Engineer: The binder, an antibody Fv, covers a largely helical surface with both charged and nonpolar side chains. That surface belongs to (4S)-4-hydroxy-5-phosphonooxypentane-2,3-dione isomerase from Pseudomonadota.

The target sequence is: MFAVVVTFEIEQERMEEFLPAMQANARQSLAQEPGCHQFDVCTDPSRPAEVFLYELYSDAAAFAEHLDSAHFKTFDRVVAPMIRAKTVSTYSKVVQ

The starting design is: VH: QVQLQQSGPRLVRPSQTLSLTCAISGDSISNSDAMWSWIRQSPSRGLEWLGRTRAISGYPNDYAVSVKSRITVNPDTSRNQFTLQLNSVTPEDTALYYCARLFLSFDEGYAYFDYWGQGTLVTVSS VL: QSALTQPASVSGSPGQSITISCTGTSSDIGYRDDVSWYQQHPDKAPKVLLYEVKKRPSGVSSRFSGSKSGNTASLTISGLQAEDQADYHCSSFAEGGYWVFGGGTKLTVL

The two are predicted to dock like this:
Amino acid sequence: MFAVVVTFEIEQERMEEFLPAMQANARQSLAQEPGCHQFDVCTDPSRPAEVFLYELYSDAAAFAEHLDSAHFKTFDRVVAPMIRAKTVSTYSKVVQ
Amino acid sequence: QVQLQQSGPRLVRPSQTLSLTCAISGDSISNSDAMWSWIRQSPSRGLEWLGRTRAISGYPNDYAVSVKSRITVNPDTSRNQFTLQLNSVTPEDTALYYCARLFLSFDEGYAYFDYWGQGTLVTVSS
Amino acid sequence: QSALTQPASVSGSPGQSITISCTGTSSDIGYRDDVSWYQQHPDKAPKVLLYEVKKRPSGVSSRFSGSKSGNTASLTISGLQAEDQADYHCSSFAEGGYWVFGGGTKLTVL
Repeated sequence: MFAVVVTFEIEQERMEEFLPAMQANARQSLAQEPGCHQFDVCTDPSRPAEVFLYELYSDAAAFAEHLDSAHFKTFDRVVAPMIRAKTVSTYSKVVQ
Repeated sequence: QVQLQQSGPRLVRPSQTLSLTCAISGDSISNSDAMWSWIRQSPSRGLEWLGRTRAISGYPNDYAVSVKSRITVNPDTSRNQFTLQLNSVTPEDTALYYCARLFLSFDEGYAYFDYWGQGTLVTVSS
Repeated sequence: QSALTQPASVSGSPGQSITISCTGTSSDIGYRDDVSWYQQHPDKAPKVLLYEVKKRPSGVSSRFSGSKSGNTASLTISGLQAEDQADYHCSSFAEGGYWVFGGGTKLTVL
């Protein structure tokens, strides 16, 4: 398993637009990518501009296929201006 | 067939506002598969993306950092057109200004500028 | 927002192949495979030749091909023809949600 952890800081006035787009991207990834096994979109009311993702893929190649998907590319172009900050960490060893 | 027709003054004095209009035919400014952009061209800098509008409720405009403090792009859905306003111009804003459509393929995930206006050469000079 | 670096000019003879480079950074050319190439004849608006590094829109000749390695993209024109004499511009989608263009390359067919 290959884990991808993302933390976003989103422009607060863009959050209402960002979240539905992110949720749609997560649903399409789970439905259309055989190598995408988990895609959690997390928020907390005490941190209203933060979005946390936990993503689980078969391997690094499956994550590369996610990045090359039509739904991700379209999502990325639409939401890129909404993002103040983004941190991505990957983990090639996962124990469940 | 999509056509973009530009209009506006060709001479602007320093410190004034540059204002251009792009009229759209063969497509709607509210087309969700499109973003409507202004791009300028000069001999010293080549093509330079300035900003865009997507005339869909709740979707803010986005602008290049270099002009963000001076630029406004205004969609007009009733006239199927969009405008560029660039405030406080200097001679460095002299350029050939284009409007362009960025087509977004949701099914295939690509994007490129597929239709361009005819261009408007704007000179900023005393 | 730095412009992408292209050679100012290139030249070739009919039937030859030429390559135009486009160099950026990890924040633009190196960010995604969102690189496009535009052809511009004198007094005309740019017209797309390639998108997503190497894909051709319908109606664009297979003589135009593209590639990317790291932060450098390339346009190759094979079987050079007189009508290929034009300006060529690269572009890339960039981190932060904007588009960046190269300075342009004038191709002369001798």

Analyst: All structures and outcomes here are computed rather than measured, with each mutation's effect inferred from the predicted interface. H: and L: mark the binder's heavy and light chains, and target residues have no prefix. Numbering is sequential along each chain.

Engineer: H:Gly109, in CDR-H3, hydrogen-bonds to Arg77 through its backbone. What does H:G109F do?

Analyst: Computed binding goes down sharply, and the start remains the incumbent. No reliable pose emerges, so contacts cannot explain the drop. Possibly this design cannot settle the loop around a bulky ring.

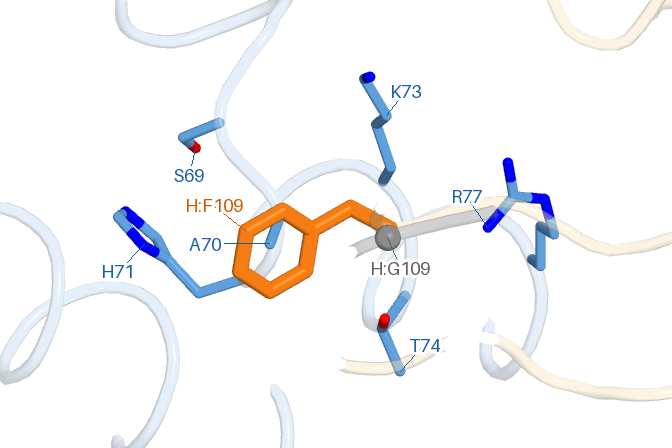
H:G109F is laid onto the earlier pose near Ala70, Lys73, Thr74 and Arg77, with the old side chain gray, the new one orange and target residues blue. Only one of the repeated predictions is pictured each time, with dashes for its possible hydrogen bonds; the text goes by what most predictions agree on, which may be fewer bonds.

Engineer: H:Arg54, in CDR-H2, only grazes Val78. How does H:R54V fare?

Analyst: It underperforms badly in silico and cannot be placed with confidence. Such a faint contact hardly accounts for that; the arginine may support the loop's shape.

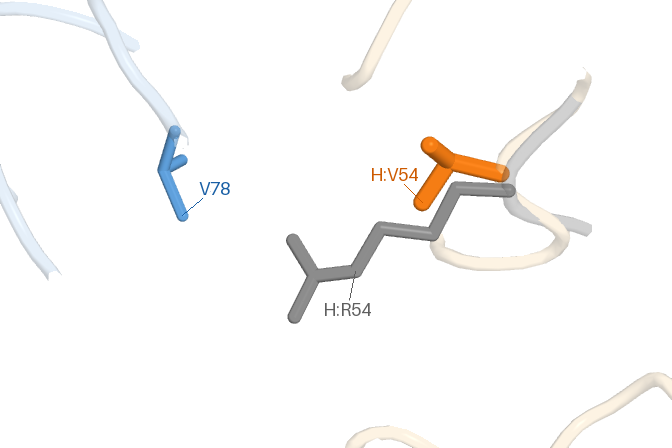
H:R54V is overlaid on the earlier pose beside Val78.

Engineer: L:Arg32, in CDR-L1, rests against Phe72 and forms a salt bridge with Asp76, but lies near the similarly charged Lys86. What about L:R32L?

Analyst: Computed binding goes far down, and the pose becomes uncertain. Leucine cannot pair with Asp76, which probably costs more than easing the repulsion saves.

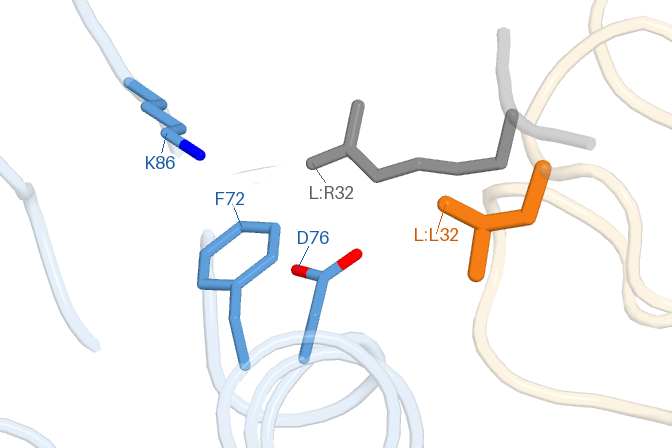
L:R32L is shown with Phe72, Asp76 and Lys86.

Engineer: H:Pro60, in CDR-H2, lies against Arg14. What happens with H:P60N?

Analyst: This variant outperforms the start in silico and becomes the incumbent. H:Asn60 nestles against Arg14 and Glu17, hydrogen-bonds to both through its backbone, and adds a side-chain bond to Glu17. Unlike proline, asparagine can donate hydrogen bonds, which likely suits this charged patch. Elsewhere, L:Arg32 leaves Phe72.

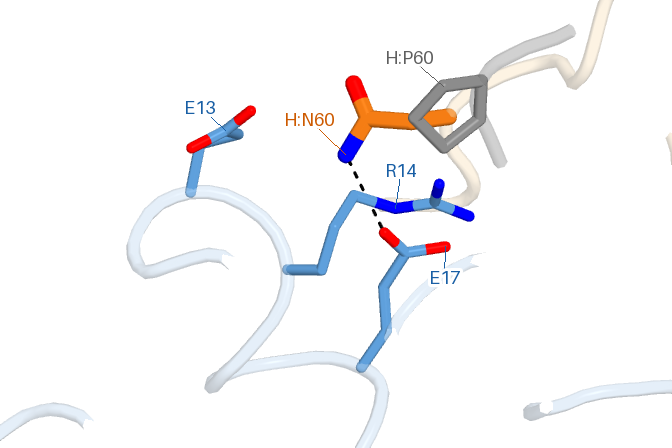
H:P60N is shown with Glu13, Arg14 and Glu17.

Engineer: Its neighbor H:Asn61 just brushes Arg14. And H:N61D?

Analyst: Computed binding goes down. The aspartate finds no lasting contact, and H:Arg52 loses a hydrogen bond to the Arg77 backbone. The added charge may disturb the loop.

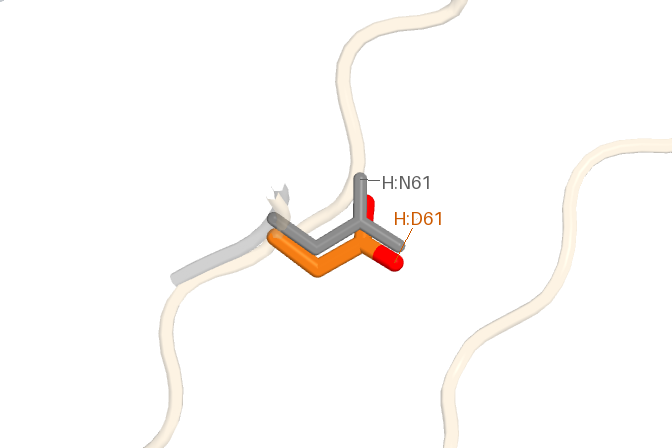
H:N61D is shown with no target residue close enough to draw.

Engineer: L:Trp99, in CDR-L3, has no consistent contact with the target. Does L:W99Y matter?

Analyst: Yes, computed binding goes up, and the mutation joins the incumbent. The tyrosine lightly touches Arg77, while H:Arg52 gains a hydrogen bond to the Val78 backbone. The benefit may be indirect, with a smaller, polar ring helping neighbors settle.

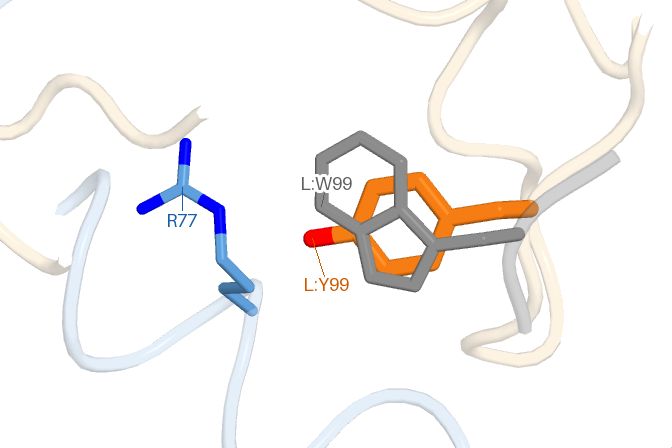
L:W99Y is shown beside Arg77.

Engineer: In this incumbent, H:Tyr59 of CDR-H2 only skims Glu17. What comes of H:Y59N?

Analyst: It underperforms in silico. The asparagine grazes Arg14 and Glu17, but H:Asn60 loses its backbone bonds to them and its packing against Arg14. The ring probably helps position its neighbor.

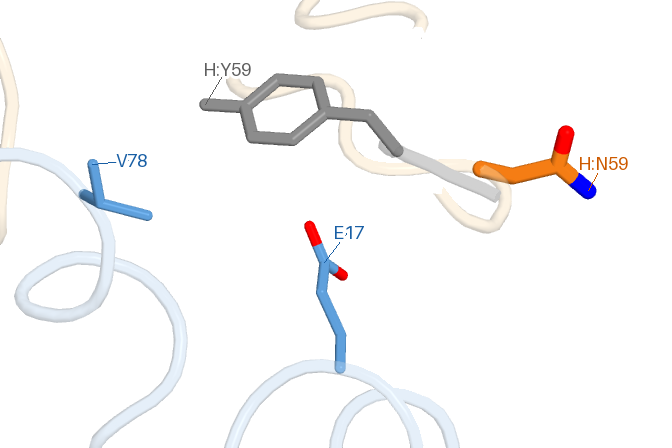
H:Y59N is shown with Glu17 and Val78.

Engineer: H:Asn60 itself both packs and hydrogen-bonds with Arg14 and Glu17. How does H:N60V compare?

Analyst: Computed binding goes down steeply. Valine keeps the Arg14 contacts but loses Glu17, and H:Arg52 releases the backbone of Arg77 and Val78. Neither valine nor proline engages Glu17, suggesting that the polar amide matters here.

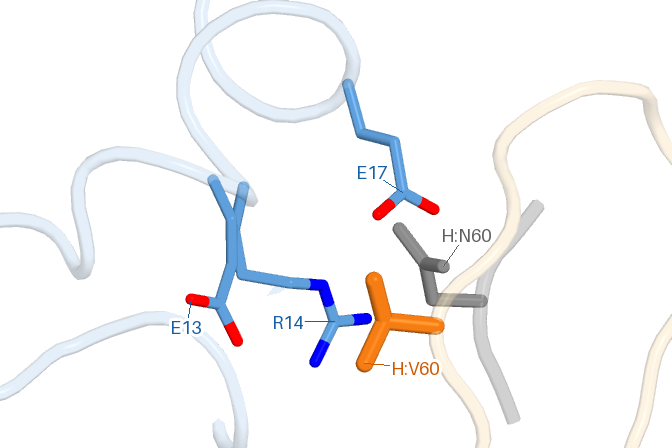
H:N60V is shown with Glu13, Arg14 and Glu17.

Engineer: H:Ala111, in CDR-H3, sits against Arg77. What does H:A111G give?

Analyst: That variant underperforms by a wide margin in silico. Glycine scarcely reaches Arg77, and the hydrogen bonds from H:Arg52 to Val78 and L:Tyr31 to Asp76 disappear. H:Leu104 now meets Arg77, and H:Tyr110 meets Lys73 and Asp76, apparently without compensating. Removing the methyl group may loosen the loop.

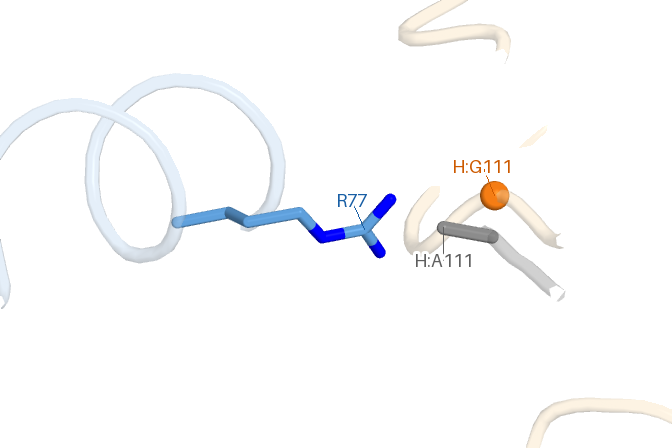
H:A111G is shown beside Arg77.

Engineer: L:Tyr99 has only its glancing contact with Arg77. What if L:Y99F removes the hydroxyl?

Analyst: Computed binding goes down, so tyrosine stays. Phenylalanine makes no stable contact, H:Arg52 loses its bonds to the target backbone, and L:Tyr31 loses Asp76, although H:Ser105 gains Thr74 and L:Glu52 gains Arg77. Since tyrosine ranks above both tryptophan and phenylalanine, its hydroxyl seems to count, beyond ring size alone.

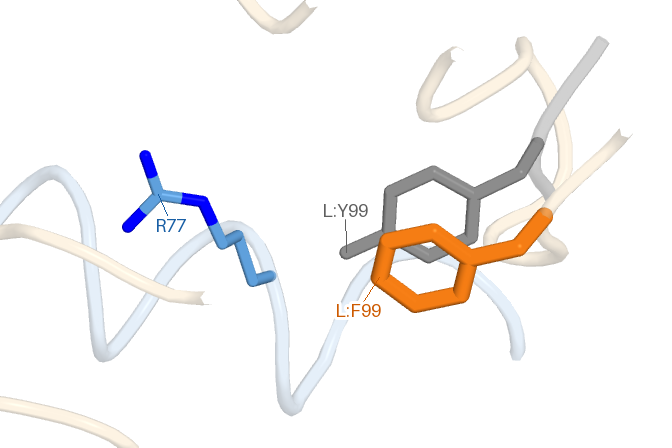
L:Y99F is shown beside Arg77.

Engineer: H:Gly109 still bonds to Arg77 through its backbone. What does H:G109F do on the present incumbent?

Analyst: Here it outperforms in silico and is carried forward. The ring lies across Ala70, Lys73, Thr74 and Arg77, plausibly covering their nonpolar portions. The backbones of H:Ser105 and H:Phe106 gain hydrogen bonds to Thr74 and His71, respectively. Against that, H:Ala111 leaves Arg77, L:Tyr31 loses Asp76, and L:Arg32 approaches the like charge of Arg77.

The same mutation fares very poorly on the starting design, which lacks H:P60N/L:W99Y. Those changes may steady a pose that accommodates the ring, though neither can be credited alone.

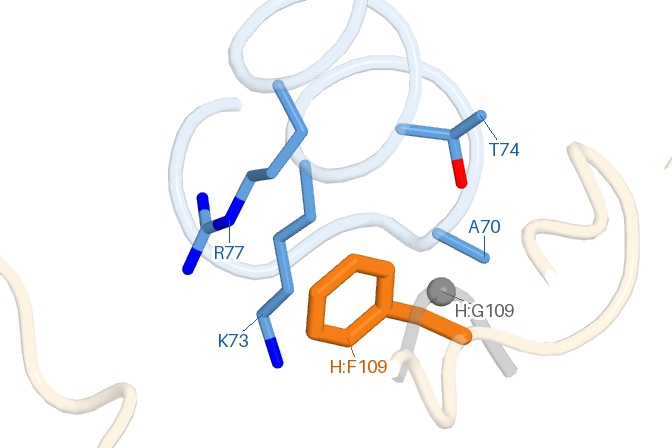
H:G109F is shown with Ala70, Lys73, Thr74 and Arg77.

Engineer: H:Met35, in CDR-H1, leans on Val78. What about H:M35F?

Analyst: Computed binding goes up, making this the incumbent. Phenylalanine touches the same valine, so the contacts offer no clear explanation. A rigid ring may fill the space better than flexible methionine.

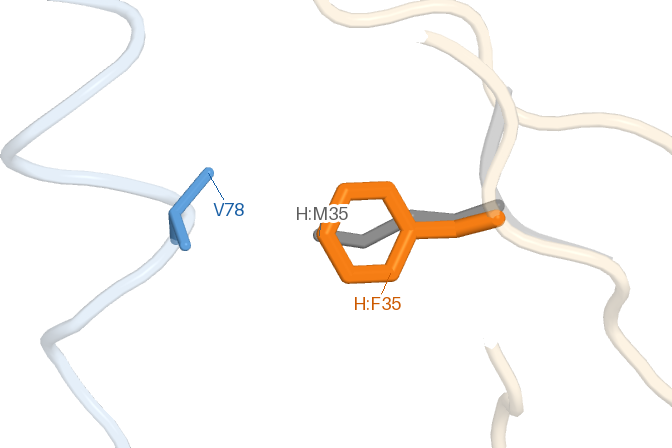
H:M35F is shown beside Val78.

Engineer: L:Phe93, in CDR-L3, presses against Arg77 and Ala80. How does L:F93Y do?

Analyst: In silico, it underperforms the incumbent. Tyrosine retains Arg77 but loses Ala80, perhaps because accommodating the hydroxyl shifts the ring.

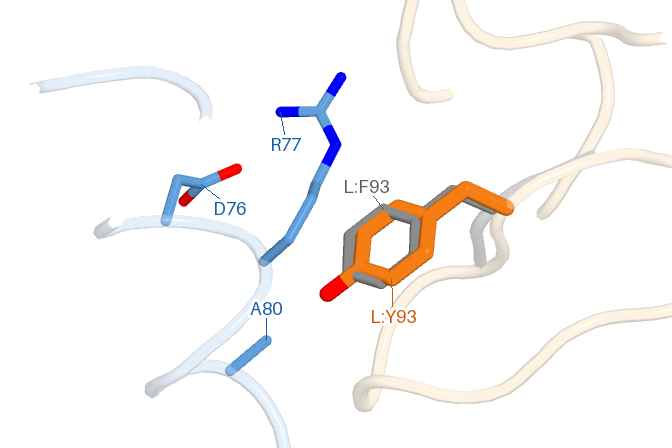
L:F93Y is shown with Asp76, Arg77 and Ala80.

Engineer: And L:F93V, replacing that same ring against Arg77 and Ala80?

Analyst: Computed binding goes down a long way. Valine holds neither contact, H:Arg52 loses its bond to Val78, and L:Asp34 stops packing against Arg77. Valine is nonpolar but probably too short.

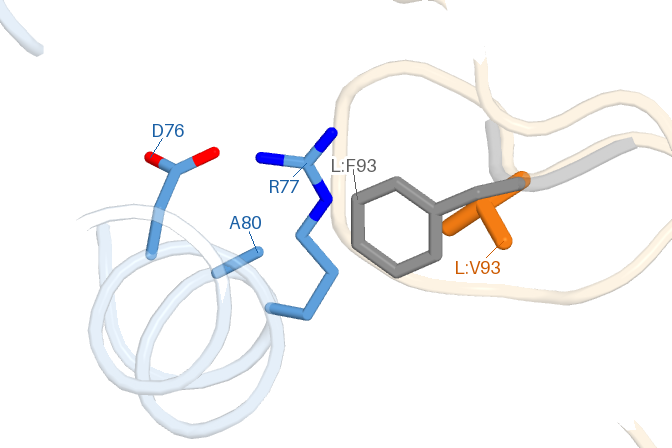
L:F93V is shown with Asp76, Arg77 and Ala80.

Engineer: H:Phe109 covers Ala70, Lys73, Thr74 and Arg77. What follows from H:F109E?

Analyst: The variant underperforms in silico. Glutamate forms a salt bridge with Lys73 but sits near the negative Asp68 and gives up the ring's packing. The charge pair seems a poor trade for that coverage.

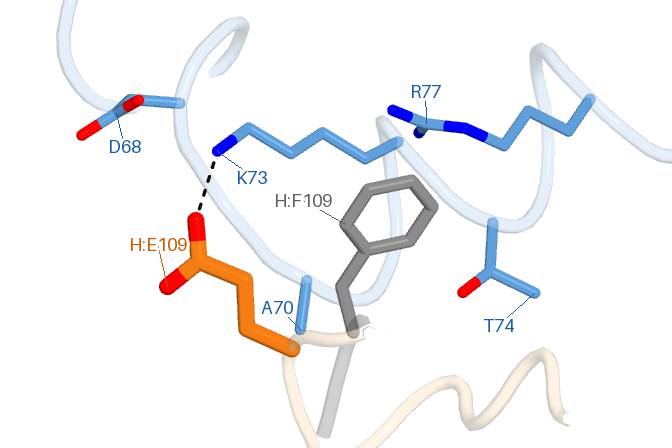
H:F109E is shown with Asp68, Ala70, Lys73, Thr74 and Arg77.

Engineer: L:Asp34, in CDR-L1, lies against Arg77 and forms a salt bridge with it. What does L:D34E change?

Analyst: Computed binding holds about level, and the incumbent stays. The longer glutamate keeps the salt bridge without the packing, suggesting that charge matters more than exact length.

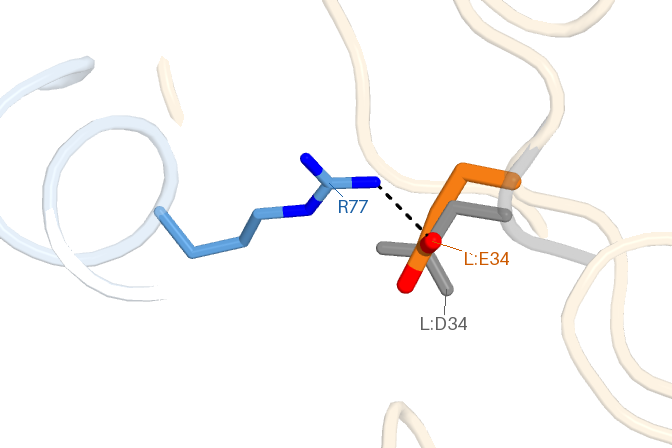
L:D34E is shown beside Arg77.

Engineer: Which design ranks highest overall?

Analyst: The one carrying H:M35F/H:P60N/H:G109F/L:W99Y, which far outperforms the start in silico.

Its sequence is: VH: QVQLQQSGPRLVRPSQTLSLTCAISGDSISNSDAFWSWIRQSPSRGLEWLGRTRAISGYNNDYAVSVKSRITVNPDTSRNQFTLQLNSVTPEDTALYYCARLFLSFDEFYAYFDYWGQGTLVTVSS VL: QSALTQPASVSGSPGQSITISCTGTSSDIGYRDDVSWYQQHPDKAPKVLLYEVKKRPSGVSSRFSGSKSGNTASLTISGLQAEDQADYHCSSFAEGGYYVFGGGTKLTVL

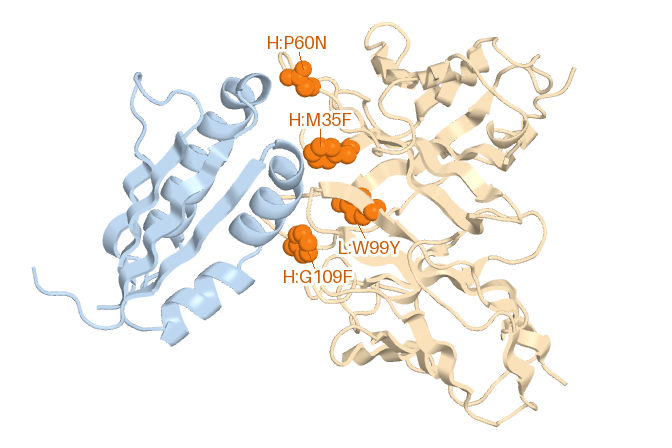
The whole final complex is shown with the target pale blue, the binder pale orange and side chains that differ from the start as orange spheres.

Engineer: What does this target want from a binder?

Analyst: The predictions favor aromatic packing along the helical stretch around Arg77: H:Phe109 across Ala70, Lys73, Thr74 and Arg77, L:Phe93 against Arg77 and Ala80, and H:Phe35 on Val78. The benefit of H:Phe109 depends on the surrounding sequence.

They also favor complementary charges, with L:Arg32 facing Asp76 and an acidic side chain at L:34 facing Arg77. L:Glu52 pairs with Lys73 and H:Asp62 with Arg14, though no variant tests those positions. At Arg14 and Glu17, the preferred partner is the polar H:Asn60. The bonds from H:Arg52 to the target backbone look important too, since several lower-ranked variants lose them.

The predictions argue against valine or proline at H:60, valine or tyrosine at L:93, leucine at L:32, glutamate at H:109 and glycine at H:111. They also favor keeping H:Arg54, H:Tyr59 and L:Tyr99, which hardly touch the target when mutated, yet whose replacement lowers computed binding.